An arginine on an exposed loop, next to a lysine, marks one end of the site considered here, on an AlpA-family transcriptional regulator from Neisseriaceae. The binder was a nanobody. Structures and outcomes were all computed, with the effect of each sequence change inferred from a predicted interface rather than measured.

Target sequence: MKQSETNDELLTPEDVAKMLCLSKRTVLERYAIRPDFPGRIAISKRKFWWKRSEVMIWLERNKEKRAAT

Starting nanobody: QVQLVESGGSLVQPGGSLRLSCAASGRTSHILAVGWFRQAPGKEREFVAAIDLEVDRTNYADSAKGRFTLSRDNTKNTVYLQMNSLKPDDTAVYYCAAAVGEINPGSESYYSYWGQGTQVTVSS

Predicted structure:
Amino acid sequence: MKQSETNDELLTPEDVAKMLCLSKRTVLERYAIRPDFPGRIAISKRKFWWKRSEVMIWLERNKEKRAAT
Amino acid sequence: QVQLVESGGSLVQPGGSLRLSCAASGRTSHILAVGWFRQAPGKEREFVAAIDLEVDRTNYADSAKGRFTLSRDNTKNTVYLQMNSLKPDDTAVYYCAAAVGEINPGSESYYSYWGQGTQVTVSS
């Protein structure tokens, strides 16, 4: 169930790494660069965030499904 | 993901000059630095030069200092390597590479995306 999109949390690279149980380096080098990964909100090349709701949607899209569903 | 394409490699006489280009596409805003590496036949790939794209700080290998200059054109997502006073020892395949997570200019392992390479041959 979605919460209000206008109150979405902003996640740092460290936050995303913790959420995904990955290193920050792995998130940035292997996942954030993928075209299917959510776009970031950036004020510079070193200062940026992602919307939590969009990361969660990306996770759901990558969930394997059984054929019967 | 990021794609890199090198161009500008050619046959040139000793003392000549070449300009190599590294054109980036994809999520290019994520690129922190672009580095140039080279590999001569039978040798390990070695660092040549790198540029930090946020602050335009450059680093050069000793073999490149004074002869090679990095520059960039942000409107084209392209980094250039100007190579002057070329020597036969500069003969190699030149690769551009992008760092997206961390920067360590001389360390190949910090560059996650690599081009296919462009051949530079310096021969009389």

That arginine, target Arg46, faced CDR2 together with Lys45. CDR1 lay along the target loop running from Ala32 to Arg40, and CDR3 met a helix bearing Arg25, Leu28 and Glu29. Numbering is sequential along each chain, not by an antibody scheme. All replacements were in the nanobody, and each trial was compared with the parent, the best design up to that point.

## Trial 1

With H30E+L32E+S112Y, predicted affinity fell steeply, and no reliable pose emerged. In CDR1, His30 had packed against target Ala32, Ile33 and Arg40, and Leu32 against target Lys45. In CDR3, Ser112 had hydrogen-bonded to target Glu29. Glutamates might seem suited to the basic neighbours, but may have replaced the packing poorly.

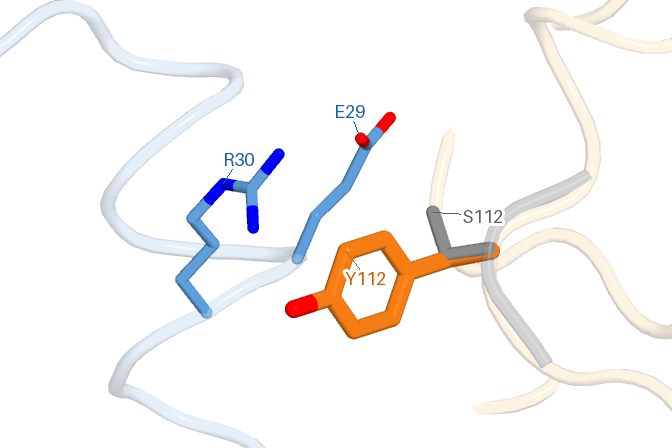
S112Y overlaid on the parent's pose near target Glu29 and Arg30, with the old side chain gray, the new one orange and target residues blue. In every panel, a dashed line is a polar contact in that particular model; only those that persist from model to model count as bonds in the text.

## Trial 2

T28Q+I31D scored far below the parent and could not be placed with confidence. Thr28 had only grazed target Lys45, while Ile31 hydrogen-bonded to it through the backbone. Aspartate retains that backbone, so a change in CDR1 conformation is one possible explanation.

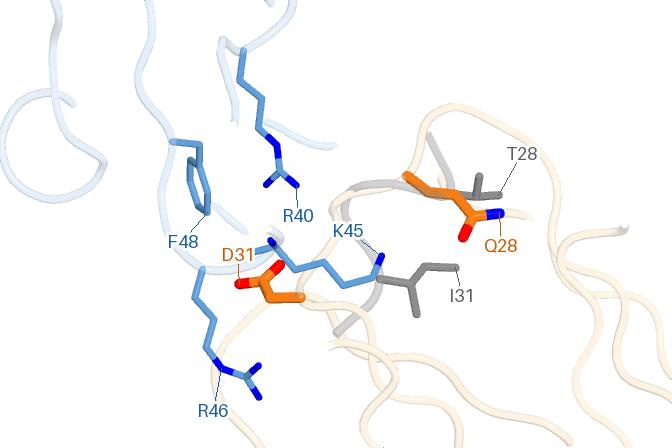
T28Q+I31D overlaid on the parent's pose near target Arg40, Lys45 and Arg46.

## Trial 3

R27K+L53W+E54V underperformed badly in silico, leaving the pose uncertain. Arg27 in CDR1 had hydrogen-bonded to the backbone of target Ala32, Arg34, Phe37 and Pro38, a network that lysine could hardly reproduce. In CDR2, tryptophan crowded the position where Leu53 met target Lys45, and valine removed the charge that paired Glu54 with target Arg46.

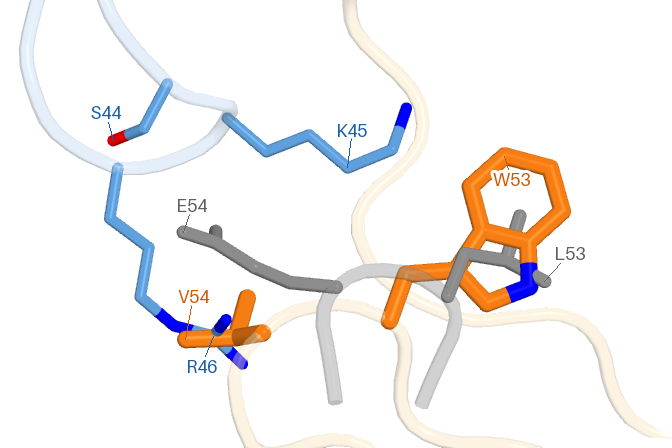
L53W+E54V overlaid on the parent's pose near target Ser44, Lys45 and Arg46.

## Trial 4

I103V+S112G left predicted affinity essentially unchanged, and the parent was kept. Val103, like isoleucine, merely brushed target Arg46. Gly112 gave up the hydrogen bond to target Glu29, suggesting that this bond was dispensable.

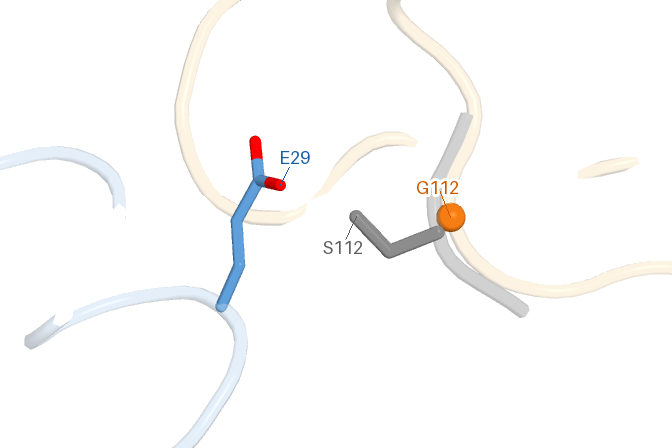
S112G beside target Glu29.

## Trial 5

L53V+E102R was a much poorer predicted binder, with no dependable pose. Valine shortened the side chain resting on target Lys45. Glu102 in CDR3 had lain at the fringe of target Arg25 and Glu29, where a positive charge might have been repelled by the arginine.

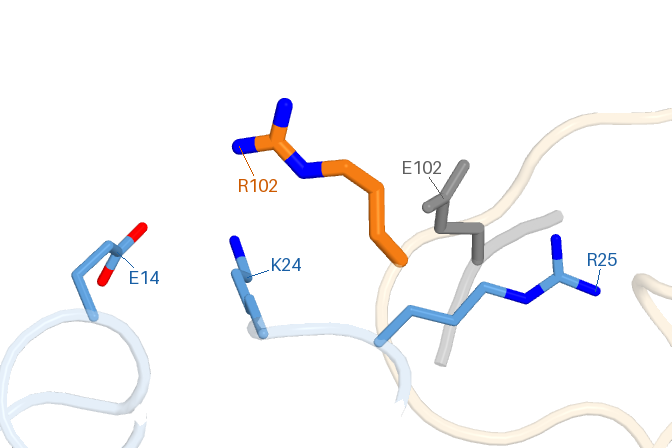
E102R overlaid on the parent's pose near target Glu14, Lys24 and Arg25.

## Trial 6

R27G+I31S+Y110P was predicted to diminish binding greatly, and the pose became unreliable. Glycine removed the Arg27 side chain that had gripped the target loop. Serine at 31 and proline at 110, where tyrosine had skimmed target Arg25, could also have reshaped the nanobody's loops.

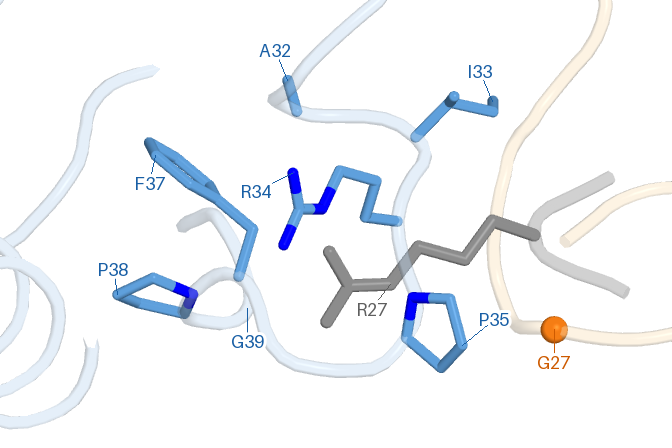
R27G overlaid on the parent's pose near the target loop from Ala32 to Gly39.

## Trial 7

Predicted affinity dropped sharply for H30Q+L32Y+D52F, whose placement was unresolved. The replacements removed the His30 ring from target Ile33, added bulk beside target Lys45, and abolished the salt bridge between Asp52 and target Arg46. Their effects could not be separated.

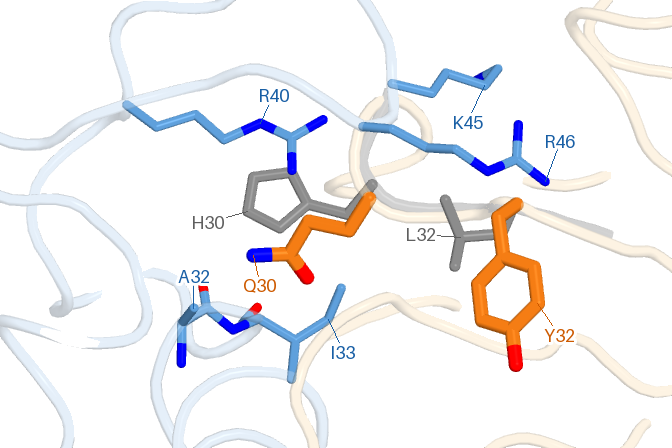
H30Q+L32Y overlaid on the parent's pose near target Ile33, Arg40 and Lys45.

## Trial 8

H30E+V100R+Y110D scored far below the parent, without a trustworthy pose. Val100 in CDR3 had packed against target Glu29. Arg100 and Asp110 offered charges complementary to target Glu29 and Arg25, but any benefit may have been outweighed by disturbed packing at positions 30 and 100.

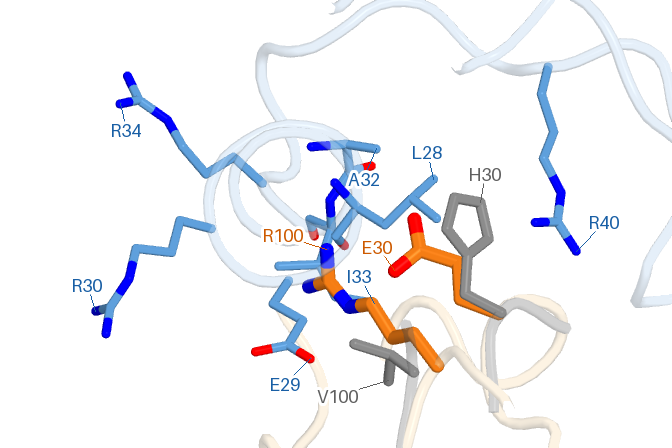
H30E+V100R overlaid on the parent's pose near target Glu29, Ile33 and Arg40.

## Trial 9

I31K+E102M underperformed heavily in silico and yielded no convincing complex. Lysine added positive charge where Ile31 had bonded to target Lys45, and methionine removed an acid near target Arg25. Electrostatics may have contributed, although an acid at 31 had fared no better in trial 2.

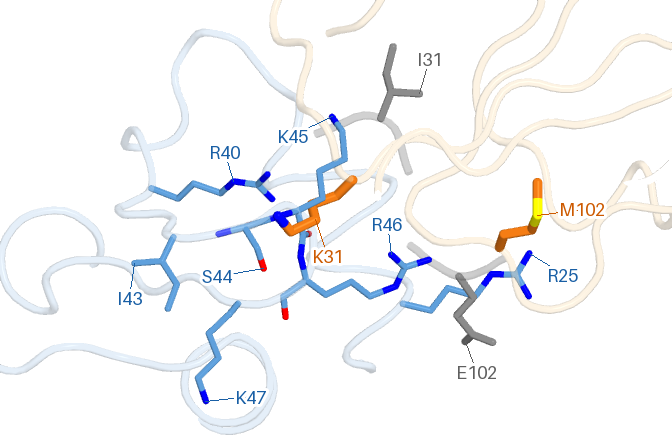
I31K+E102M overlaid on the parent's pose near target Arg25, Lys45 and Arg46.

## Trial 10

With G101S+E102D, predicted affinity rose, and the variant became the parent. Gly101 had scarcely reached target Leu28 and Glu29. Serine packed against both and against target Arg25, and hydrogen-bonded to Glu29. Asp102 made no stable contact, so the small hydroxyl side chain was the likelier source of the gain, though it was not tested alone.

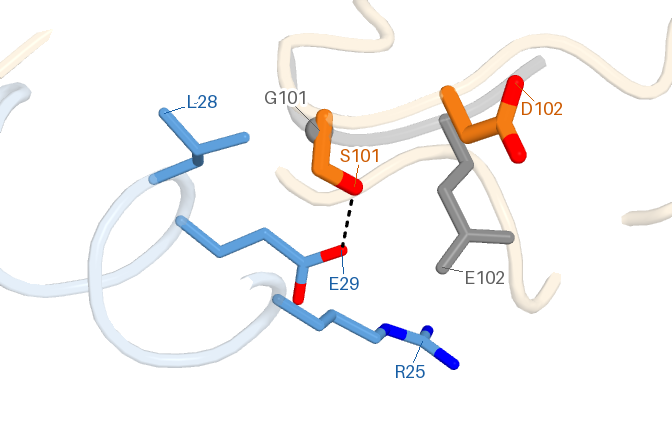
G101S+E102D beside target Arg25, Leu28 and Glu29.

## Trial 11

T28Y+L32G+I103N was a far poorer predicted binder, and its pose was indeterminate. Thr28 and Ile103 had been peripheral, near target Lys45 and Arg46 respectively. Glycine at 32 removed a side chain that had packed on this basic loop, and may also have loosened CDR1.

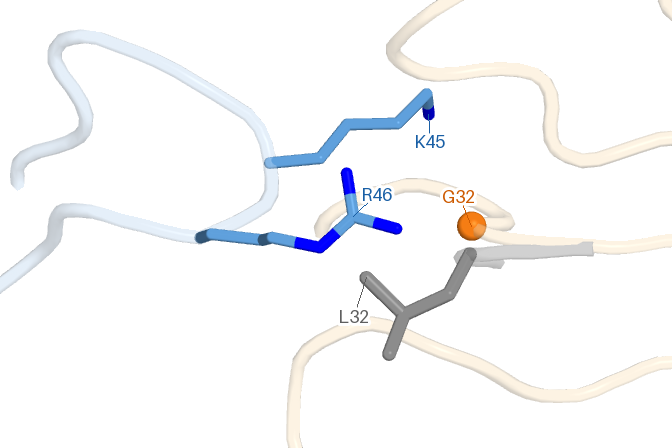
L32G overlaid on the parent's pose near target Lys45 and Arg46.

## Trial 12

H30Y+S101M was predicted to diminish binding substantially. Tyr30 preserved the histidine's packing and added a hydrogen bond to the backbone of target Arg40. Met101 still touched target Arg25 and Leu28 but lost both packing and hydrogen bonding with Glu29, which was the more evident liability.

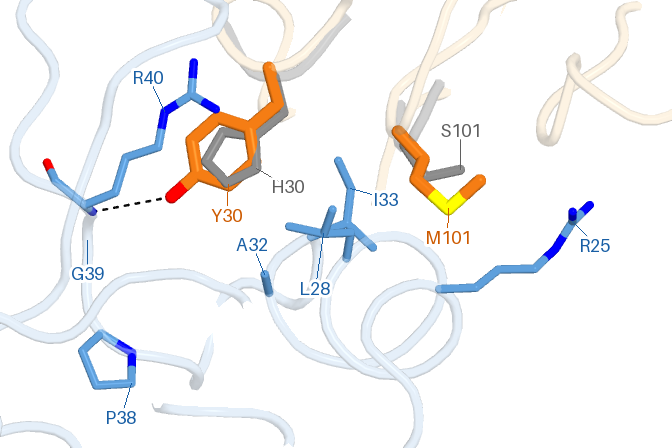
H30Y+S101M beside target Arg25, Leu28, Ile33 and Arg40.

## Trial 13

I31P+S101T+I103T scored far below the parent and had no credible pose. Proline removed the backbone NH at 31, where the main chain had bonded to target Lys45. Thr101 kept a hydroxyl but added a branch against the target helix, while Thr103 altered a marginal contact.

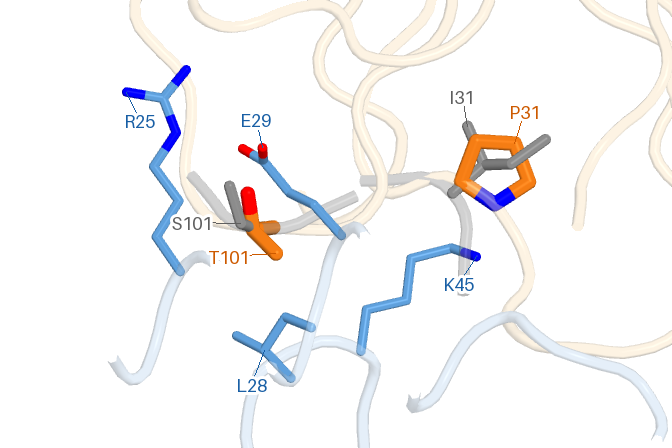
I31P+S101T overlaid on the parent's pose near target Leu28, Glu29 and Lys45.

## Trial 14

Predicted affinity fell markedly with H30Q+S109E, and the pose was again doubtful. Glutamine lacked the ring that had rested on target Ala32, Ile33 and Arg40. Ser109 in CDR3 had bonded to target Arg25 through its backbone, so an acidic side chain there was no guarantee of a salt bridge.

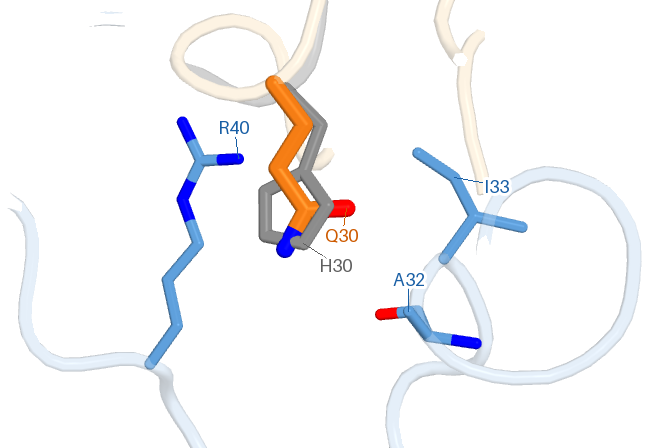
H30Q overlaid on the parent's pose near target Ala32, Ile33 and Arg40.

## Trial 15

E54D+V55D scored level with the parent, which was retained. Asp54 lost a hydrogen bond to target Ser44 but kept the packing on Lys45 and the salt bridge with Arg46, suggesting that charge mattered more than length. Neither residue at 55 engaged the target steadily.

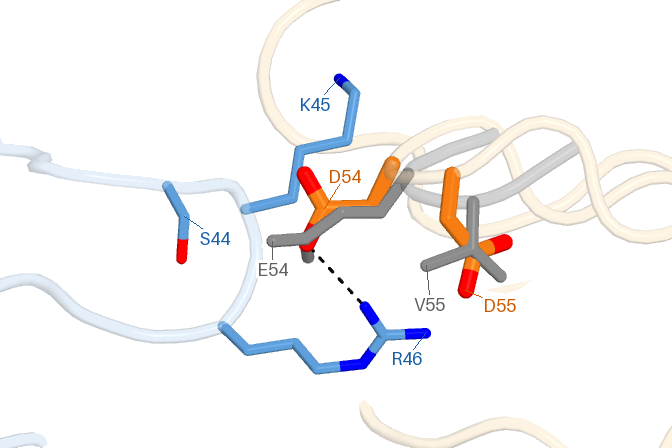
E54D+V55D beside target Ser44, Lys45 and Arg46.

## Trial 16

E54D+V100L+S112A outperformed the parent in silico and replaced it. Asp54 kept the salt bridge, added packing on target Arg46, and bonded to the backbone of target Lys45 instead of to Ser44. Leu100 packed on target Glu29 and Ile33, as valine had in the parent, and Ala112 lay against Glu29 without a hydrogen bond. Elsewhere in the nanobody, Leu32 gained contact with target Arg46 and Val2 left target Ile33. A closer fit is plausible, but no single replacement could be credited.

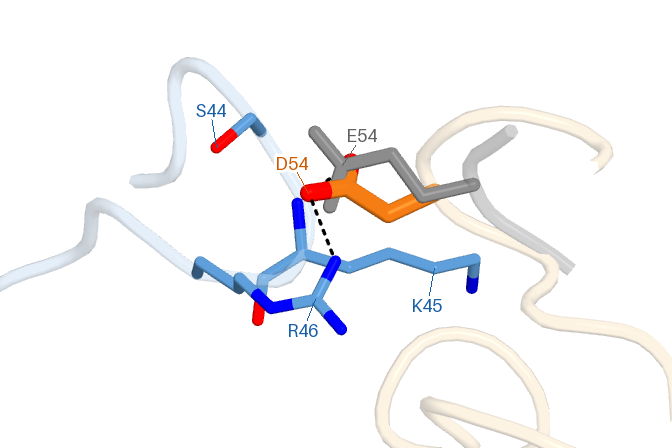
E54D beside target Ser44, Lys45 and Arg46.

## Trial 17

R27L+S29N+L32D was predicted to weaken binding severely, with no secure pose. Leucine could not supply the side-chain hydrogen bonds of Arg27. Asparagine might have distorted the Ser29 backbone bonds to target Arg40 and Lys45, and aspartate replaced the hydrophobic packing of Leu32 on target Arg46.

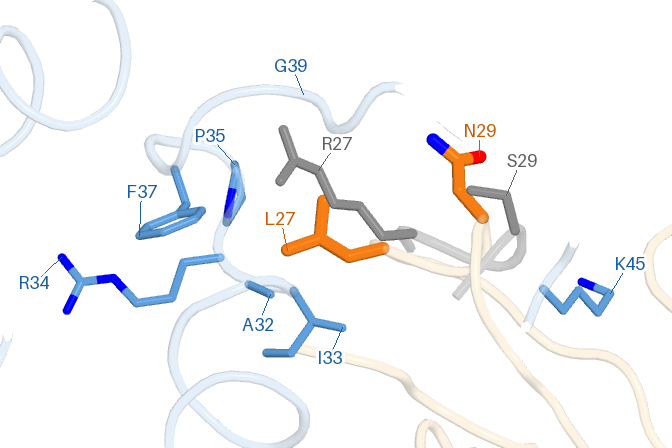
R27L+S29N overlaid on the parent's pose near target Ala32, Arg34, Phe37 and Lys45.

## Trial 18

I31F+D54N proved a much poorer predicted binder and could not be positioned reliably. Asparagine kept the shape of Asp54 but not the charge that paired with target Arg46. Phenylalanine could equally have disturbed CDR1 beside target Lys45.

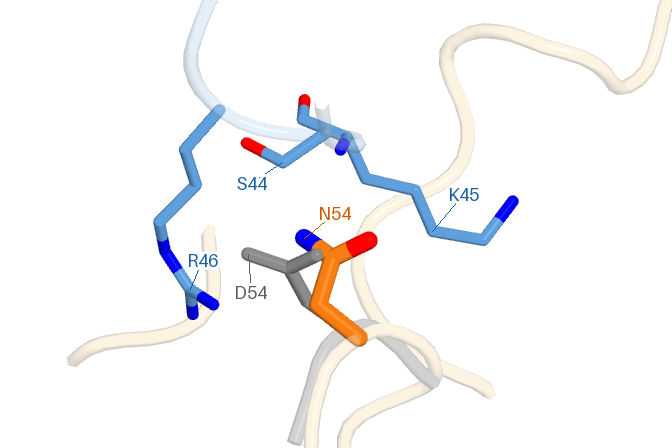
D54N overlaid on the parent's pose near target Ser44, Lys45 and Arg46.

## Trial 19

S101K+Y113F scored far below the parent, and no clear pose remained. Lysine complemented target Glu29 in charge but was perhaps too long for the space Ser101 had filled. Phenylalanine removed the hydroxyl with which Tyr113, in CDR3, had bonded to the backbone of the same glutamate.

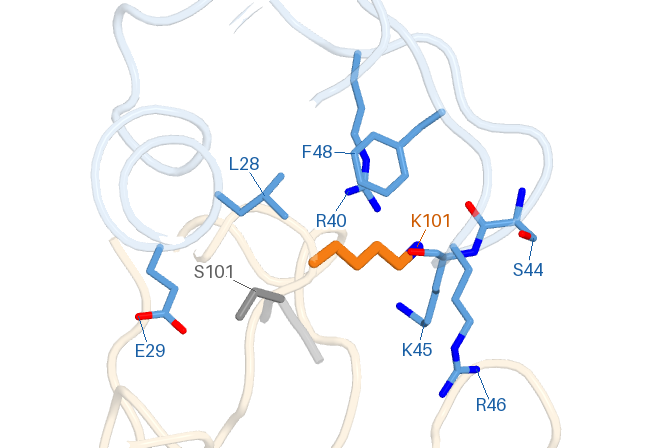
S101K overlaid on the parent's pose near target Leu28, Glu29 and Arg40.

## What the predictions favor

The best design came from trial 16 and carried E54D+V100L+G101S+E102D+S112A. It scored far above the starting nanobody in predicted affinity, although its modelled interface was only moderately confident.

Final nanobody: QVQLVESGGSLVQPGGSLRLSCAASGRTSHILAVGWFRQAPGKEREFVAAIDLDVDRTNYADSAKGRFTLSRDNTKNTVYLQMNSLKPDDTAVYYCAAALSDINPGSESYYAYWGQGTQVTVSS

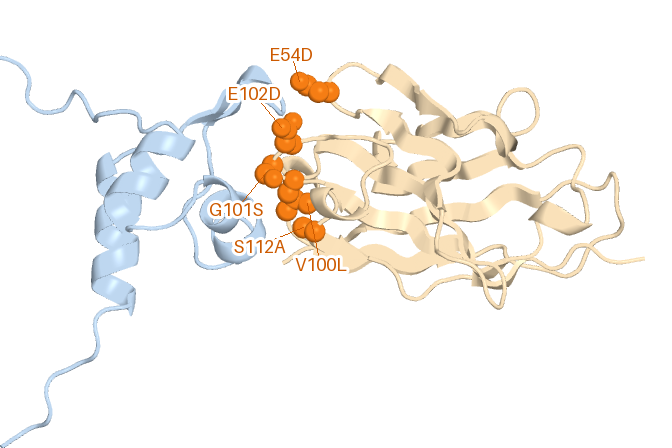
The final complex, with the target pale blue, the nanobody pale orange and side chains that differ from the start as orange spheres.

At target Lys45 and Arg46, the predictions favor acids at binder positions 52 and 54, supported by hydrophobic packing from Leu32 and Leu53. Along the target loop from Ala32 to Arg40, they favor the original CDR1, with Arg27 bonding to the target backbone, a ring at 30, and Ser29 and Ile31 presenting their main chain. Against the target helix, they favor an aliphatic residue at 100, serine at 101, a small residue at 112 and the hydroxyl of Tyr113.

The changes to avoid are remodelling CDR1, neutralizing the CDR2 acids, enlarging position 101, and adding charges merely because an opposite charge lies nearby. Since every trial combined replacements, these preferences remain inferences about individual positions.